# Nanobody edits against a prophage repressor

The target is a prophage repressor, possibly a single domain of it.

Target sequence: MRNLGKEELIEYLLNYAFKHGLSYILVRGEPYDPALSFKHKHKMIINTNWHNSNELPFIIGHEIGHLMLGDSGIAYWPSFSGQNSEEEEADLFSLKIIYDYSCKNGDYIQEPGTFMQSYGIPERMTAATKQLFKDNDDLI

Starting nanobody, numbered sequentially along the chain: QVQLVESGGGLVQAEGSLRLSCLVSGDISNVLFIGWYRQAPGKQREFVARILFLGSLSYADSVRGRFTISKDNSKKTLYLQMGSLQPEDTAVYYCRLLSPGSYWGQGTQVTVSS

Predicted complex (target, then binder):
């Protein structure tokens, strides 16, 4: 039984984008073609053929993060640790919005590793996810 | 309903300082970030500083080292301490909160004279 929750999560994320005036184009690119965000056009391009299909919801949330945060249109490049602060913020945005989605849908995952595996959260987010599960205080 | 009310703007001479405040009220939950943006005459609104949900801070390159973002949760207030102000910092400054809807304050004018 594959990924019924993944399809629902993708639909949620795309609907979130639509509600906030963001447009998107879904393309079947090459397996390593990155997603793109265009701040001034409020548009993102999502590669539905990404080599790790379980990451697709996180990638969508990352591009939404760039547009919602008002960042430059920088291509997603998950393999490099030297990403600028805009990439780190987009990753955190995606983590938070997916985590909040999981809570709304009554998922009772209390273990960070299980959450990450279930929702396609990239391994580089392990520390941020562990902190999120430990510290649930409102930002303000 | 979330409401954001900025204050602390005004006229200041170059190299001067100001502290902006943003009072947050209403039904607040699941905040992703809170921060400051600004819009100078004839320019697009730009990011200044923000605090993300895990507490990390971000600054635009143009203000890093001169501006400090902070908050006081007991007062539901976000601050922007602005130092070494230059005429280029002249703008309307906006408080913004994302939860998950996007909320903006009305803005406060900062004018830096030479």

All structures and binding outcomes here come from computation, and none has been measured.

## Step 1: R50V

R50V, in CDR2, is predicted to bind far worse than the starting design. The nanobody's Arg50 forms salt bridges with target Asp71 and Glu89, hydrogen bonds to the backbone of Leu69, and packs against Leu69 and Glu89. Valine is too short and nonpolar to reproduce this network, which probably explains the loss, although the variant cannot be placed reliably on the target. Arg50 stays.

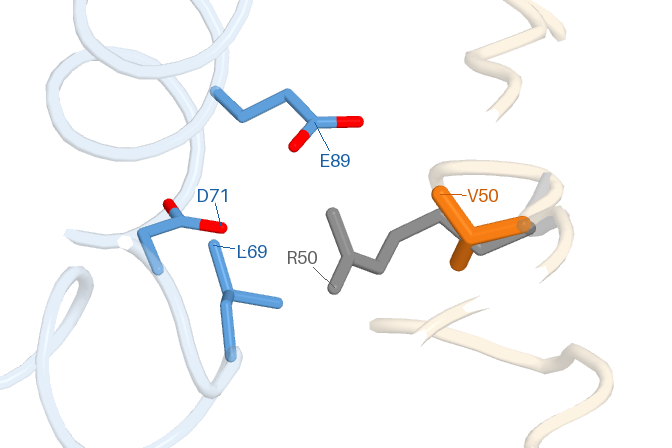
R50V, overlaid on the earlier pose, with the old side chain gray, the new one orange and target Leu69, Asp71 and Glu89 blue. These views use one predicted model apiece and draw its polar contacts as dashes; some don't hold up in repeat predictions, and the text doesn't count them.

## Step 2: I28T and R50Y

Together, I28T in CDR1 and R50Y are expected to reduce affinity sharply, and neither is kept. Ile28 only grazes target Asp138 and Ile140. Tyrosine at position 50 offers length and a hydroxyl but no positive charge for Asp71 and Glu89. Losing arginine is the likelier cause, given step 1, but the pose is uncertain and the edits are not separated.

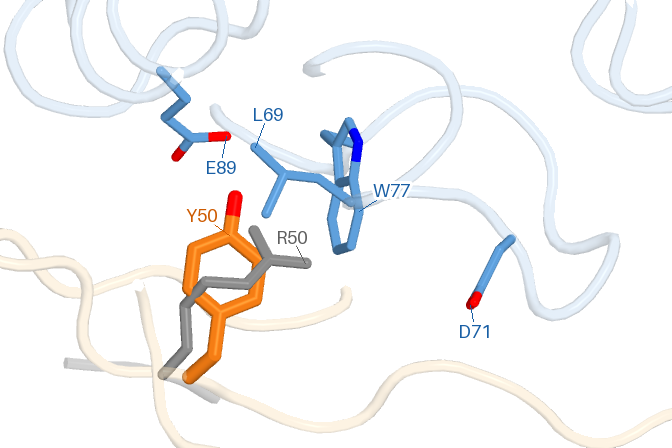
R50Y near target Leu69, Asp71, Trp77 and Glu89.

## Step 3: N30T and V31T

The CDR1 pair N30T and V31T is predicted to destabilize the complex and is dropped. Asn30 rests against target Asp100, and Val31 against Leu139 in the target's C-terminal tail. Threonine branches closer to the backbone than asparagine, and at position 31 it swaps a methyl for a hydroxyl beside a hydrophobic partner. Either change could matter, and no dependable pose distinguishes them.

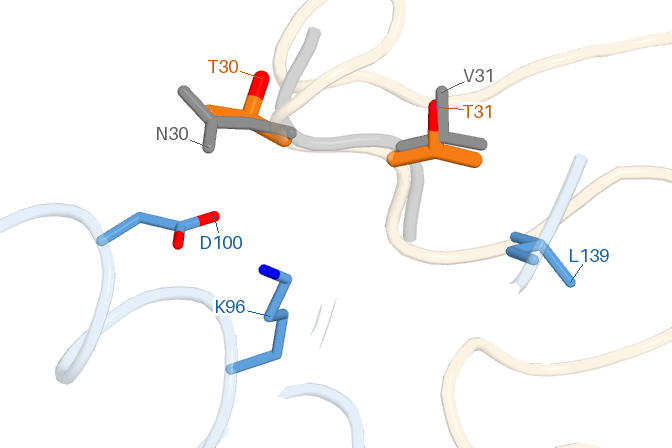
N30T and V31T with target Lys96, Asp100 and Leu139.

## Step 4: R50A and L54M

With R50A and L54M, both in CDR2, the nanobody is predicted to bind far worse, so the starting design stands. Leu54 packs against Ala128, Gln131 and Leu132 on a target helix. Methionine preserves its hydrophobic character, whereas alanine strips away the charged group at position 50. That loss may be sufficient, leaving the effect of Met54 unknown in a variant whose placement is unresolved.

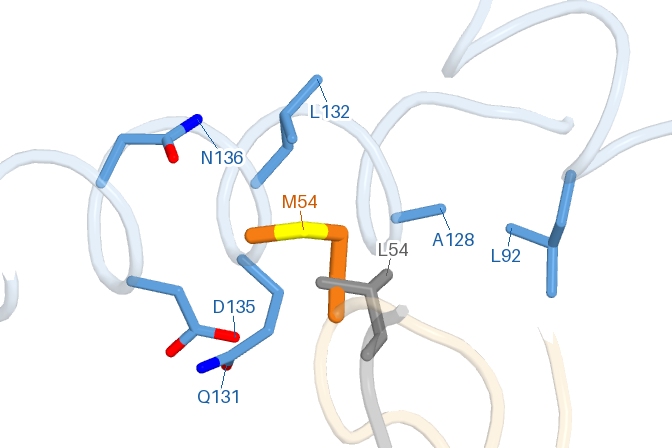
L54M among target Leu92, Ala128, Gln131, Leu132, Asp135 and Asn136.

## Step 5: N30D and F53D

A large drop in affinity is expected from N30D with F53D, and both are discarded. Phe53, in CDR2, lies against target Leu92, Lys96 and Leu132. Aspartate would put a charge into this largely hydrophobic site, while Asp30 would face the like charge of target Asp100. Both explanations are inferred from the starting complex, since the variant has no trustworthy pose.

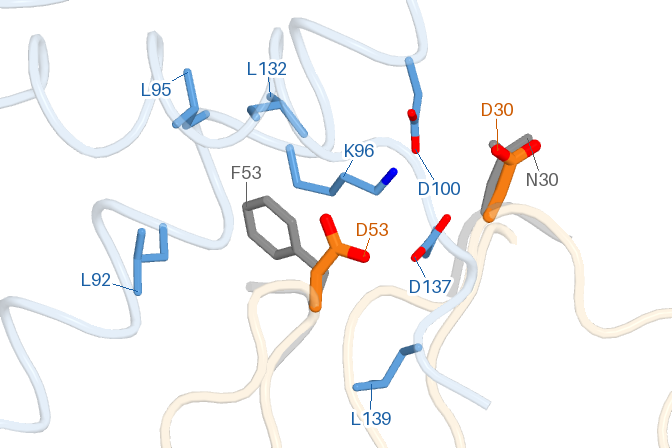
F53D and N30D, overlaid on the earlier pose, with target Leu92, Leu95, Lys96, Asp100, Leu132, Asp137 and Leu139.

## Step 6: L52I

L52I, in CDR2, is predicted to bind worse and is not retained. Leu52 packs against target Glu89 and Leu92. Isoleucine is equally large and hydrophobic but branches nearer the backbone, suggesting that shape matters here. The new contacts are too uncertain to confirm this.

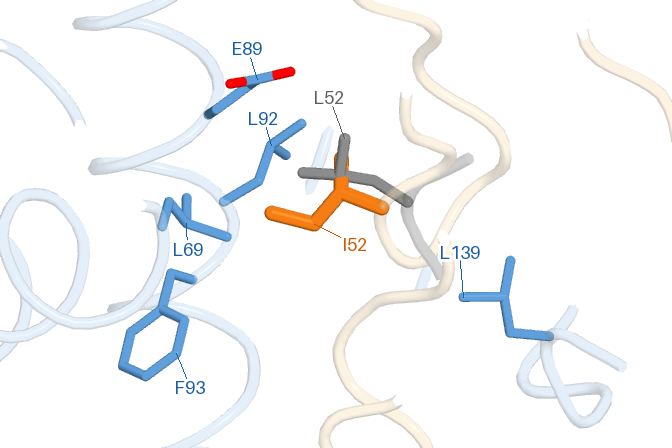
L52I beside target Leu69, Glu89, Leu92, Phe93 and Leu139.

## Step 7: S56K and G101S

S56K in CDR2 and G101S in CDR3 are expected to enhance affinity, and this variant becomes the best design so far. Ser56 hardly reaches target Leu92, but Lys56 lies along Glu88, Glu89 and Leu92 and forms a salt bridge with Glu88. A long, positively charged side chain suits this acidic helix face.

Position 101 only brushes target His20, before and after. Elsewhere, the nanobody's Leu32 gains contact with Ile97, and its Leu52 loses contact with Leu92. Lys56 is the more evident explanation, though it is never tested alone.

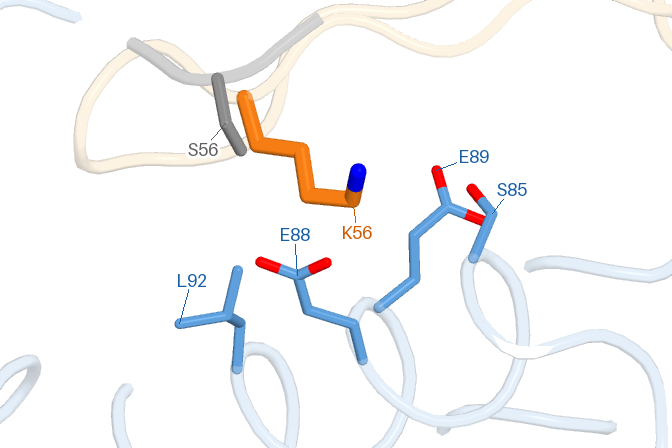
S56K with target Ser85, Glu88, Glu89 and Leu92.

## Step 8: F53Y and L98W

Combining F53Y with L98W is predicted to destabilize the complex, and the step 7 design stays. There, Phe53 contacts target Leu92, Leu95, Lys96 and Leu132, while Leu98 in CDR3 contacts Met68 and Phe93. Both edits add bulk at occupied sites, especially the tryptophan. Crowding is plausible, but the variant's position on the target is in doubt.

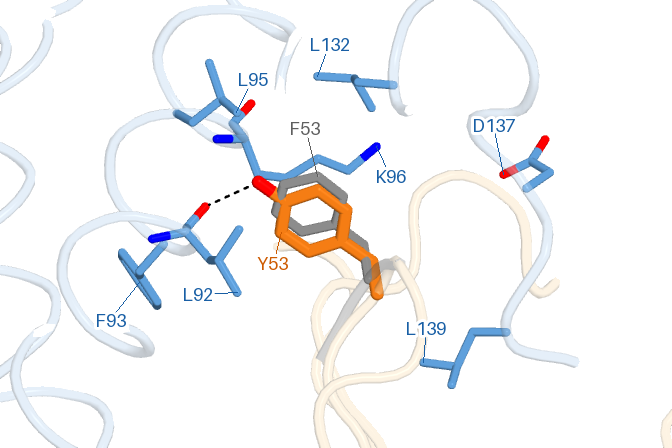
F53Y with target Leu92, Phe93, Leu95, Lys96, Leu132, Asp137 and Leu139.

## Step 9: V31L

V31L is expected to reduce affinity, so Val31 remains. Leucine still packs against target Leu139, and the framework gains contacts with Ile140, through a hydrogen bond from Asn73 to its backbone and packing by Lys76. The nanobody's Leu54 also picks up Leu132, while Leu32 loses Ile97. The larger side chain may shift CDR1, but these mixed changes do not clearly explain the result.

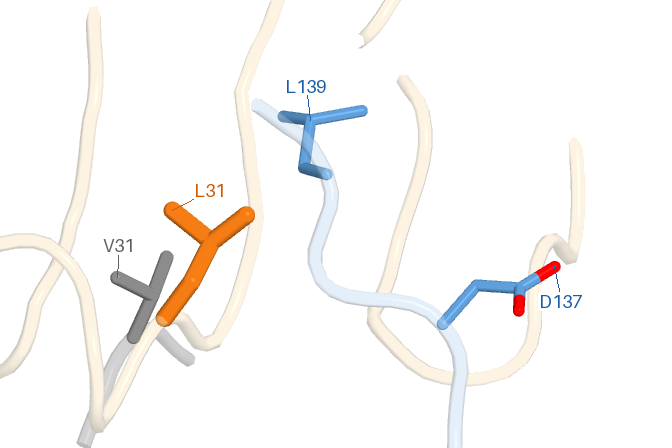
V31L next to target Asp137 and Leu139.

## Step 10: P100L and S102D

The CDR3 edits P100L and S102D are predicted to bind far better, and both enter the best design so far. The backbone of Pro100 hydrogen bonds with target Tyr16 and His20. With leucine, the partners become Lys19 and His20, and the backbone of the neighboring Ser99 takes up Tyr16. Asp102 makes only glancing contact with His20 and Met68, much as Ser102 does with His20.

In CDR1, Asn30 gains a hydrogen bond to target Asp100, and Phe33 gains packing against Phe93. Replacing proline frees a backbone NH and relaxes the loop, which may let CDR3 settle along the target helix. Credit nevertheless belongs to the pair.

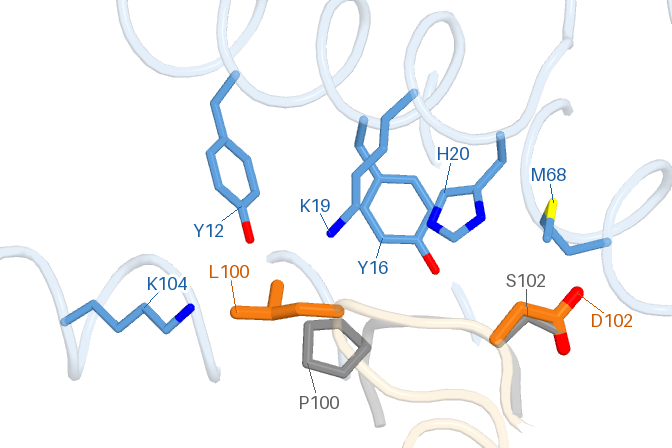
P100L and S102D with target Tyr12, Tyr16, Lys19, His20, Met68 and Lys104.

## Step 11: F53Y

On its own, F53Y leaves predicted affinity essentially unchanged and is not adopted. Tyr53 adds hydrogen bonds to the backbone of target Leu92 and Lys96 and keeps packing against both and Leu132, but loses Leu95. The nanobody's Leu52 regains Leu92, while Asn30 loses Asp100 and Phe33 loses Phe93. Gains and losses appear to cancel. This points to Trp98 as the liability in step 8, although the background differs.

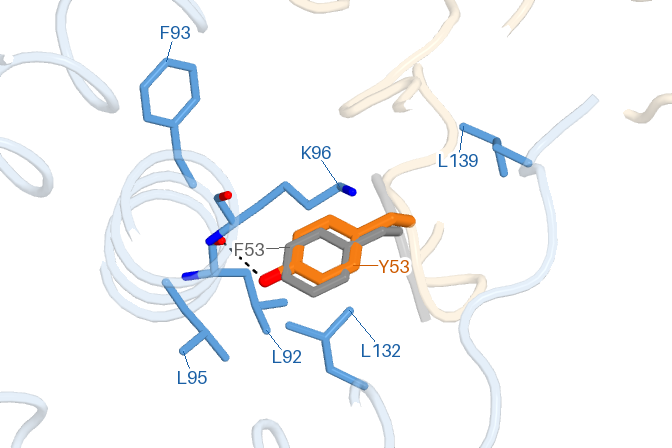
F53Y among target Leu92, Phe93, Leu95, Lys96, Leu132 and Leu139.

## Step 12: F53L

F53L is predicted to stabilize the complex and is carried into the best design so far. Leu53 reaches the same target residues as phenylalanine: Leu92, Leu95, Lys96 and Leu132. Framework Val24 gains contact with Ile140, while Asn30 loses its hydrogen bond to Asp100, and Ile34 and Ile51 part from Leu139. The contacts alone do not account for the improvement. A smaller aliphatic side chain may simply fit between the target's helices more easily than a rigid ring.

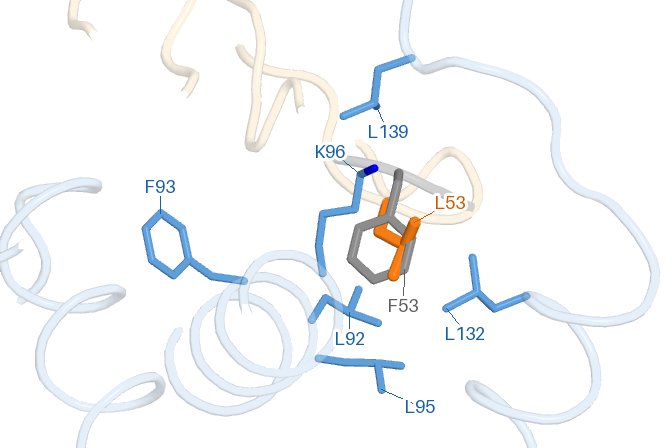
F53L among target Leu92, Phe93, Leu95, Lys96, Leu132 and Leu139.

## Step 13: L54S

Affinity is expected to fall steeply with L54S, and Leu54 is retained. Small, polar serine is unlikely to cover the surface that leucine occupies on target Ala128, Gln131 and Leu132. The variant's pose is unreliable, but this single edit suggests that hydrophobic bulk at position 54 is important.

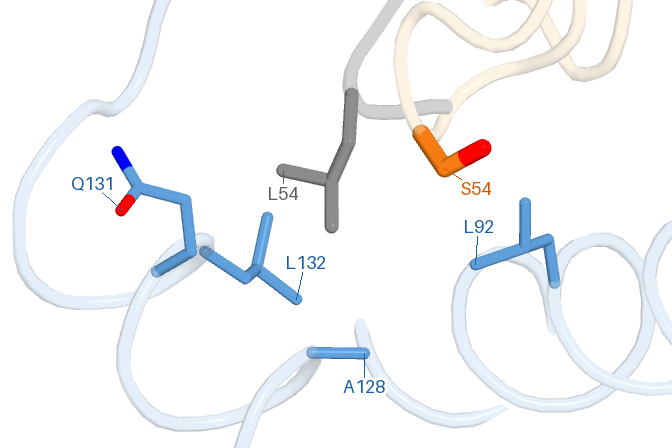
L54S, overlaid on the earlier pose, with target Leu92, Ala128, Gln131 and Leu132.

## Step 14: L32F and S99R

L32F in CDR1 with S99R in CDR3 is predicted to bind far worse, and the step 12 design stands. Phe32 contacts the same target residues as Leu32: Tyr16, Phe93, Lys96 and Ile97. Arg99 scarcely touches Tyr16, losing the backbone hydrogen bond that Ser99 makes.

The nanobody's Ser101 also loses a hydrogen bond to Lys19, and Phe33 loses Phe93. Packing of Ile28 against Ile140 and a restored bond from Asn30 to Asp100 evidently do not compensate. Either enlarged side chain could be pushing CDR3 away from the target helix.

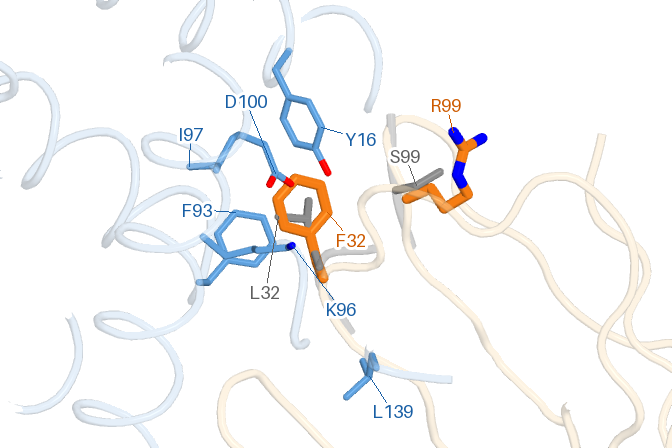
L32F and S99R with target Tyr16, Phe93, Lys96, Ile97, Asp100 and Leu139.

## Step 15: F33G and L53Y

F33G in CDR1 and L53Y are together expected to reduce affinity, and neither is kept. Phe33 covers target Met68, Leu69 and Phe93, whereas glycine gives up this patch and only skims Leu139. Tyr53 again hydrogen bonds to the backbone of Leu92 and Lys96 but misses Leu95.

The nanobody's Leu32 loses Tyr16 and Ile97, and Val24 loses Ile140. In exchange, Ile34 meets Leu139, Tyr37 hydrogen bonds to the Leu69 backbone, and Gln44 hydrogen bonds to His40. Both edits may contribute, since glycine removes packing and steps 11 and 12 imply that tyrosine is less favorable than leucine.

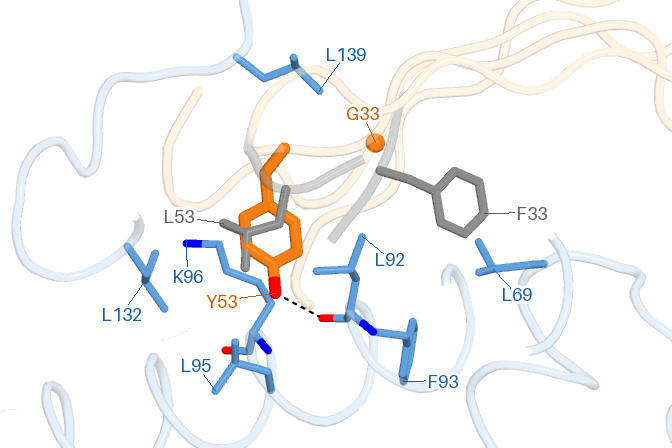
L53Y and F33G with target Leu69, Leu92, Phe93, Leu95, Lys96, Leu132 and Leu139.

## The final design

The best design overall is that of step 12, carrying F53L, S56K, P100L, G101S and S102D. It is predicted to bind far better than the starting nanobody, with a confidently modelled interface.

Final sequence: QVQLVESGGGLVQAEGSLRLSCLVSGDISNVLFIGWYRQAPGKQREFVARILLLGKLSYADSVRGRFTISKDNSKKTLYLQMGSLQPEDTAVYYCRLLSLSDYWGQGTQVTVSS

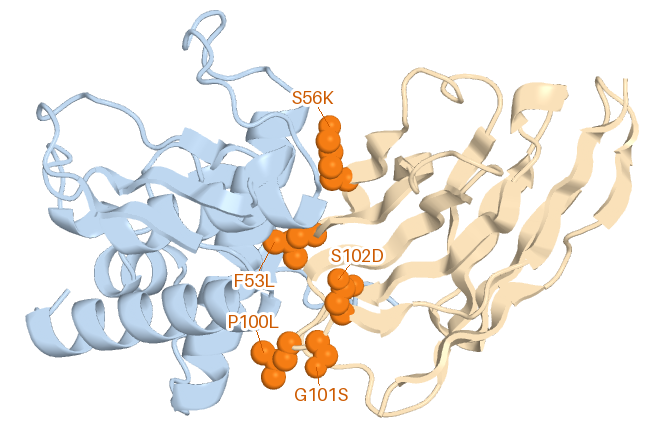
The final complex, with the target pale blue, the nanobody pale orange and side chains that differ from the start as orange spheres.

## What the predictions favor

The predictions favor positive charge facing the target's acidic residues. The nanobody's Arg50 bridges Asp71 and Glu89, and every variant lacking it fares far worse. Lys56, introduced in a favorable pair, extends this pairing to Glu88.

They also favor well-fitted hydrophobic side chains. Leucine is the preferred residue tried at nanobody position 53, against target Leu92, Leu95, Lys96 and Leu132, and at position 54, against Ala128, Gln131 and Leu132. Leu32, Phe33 and Leu98 surround target Phe93, though their support comes only from paired edits. Val31 and Leu52 are preferred even to their close relatives, leucine and isoleucine respectively.

In CDR3, the favored stretch is Ser99, Leu100, Ser101 and Asp102, which hydrogen bonds to target Tyr16, Lys19 and His20, mostly through its backbone.

The predictions argue against removing the charge at position 50 or putting serine at 54. More tentatively, they disfavor aspartate at 53, glycine at 33, proline at 100, and larger side chains at 32, 98 and 99.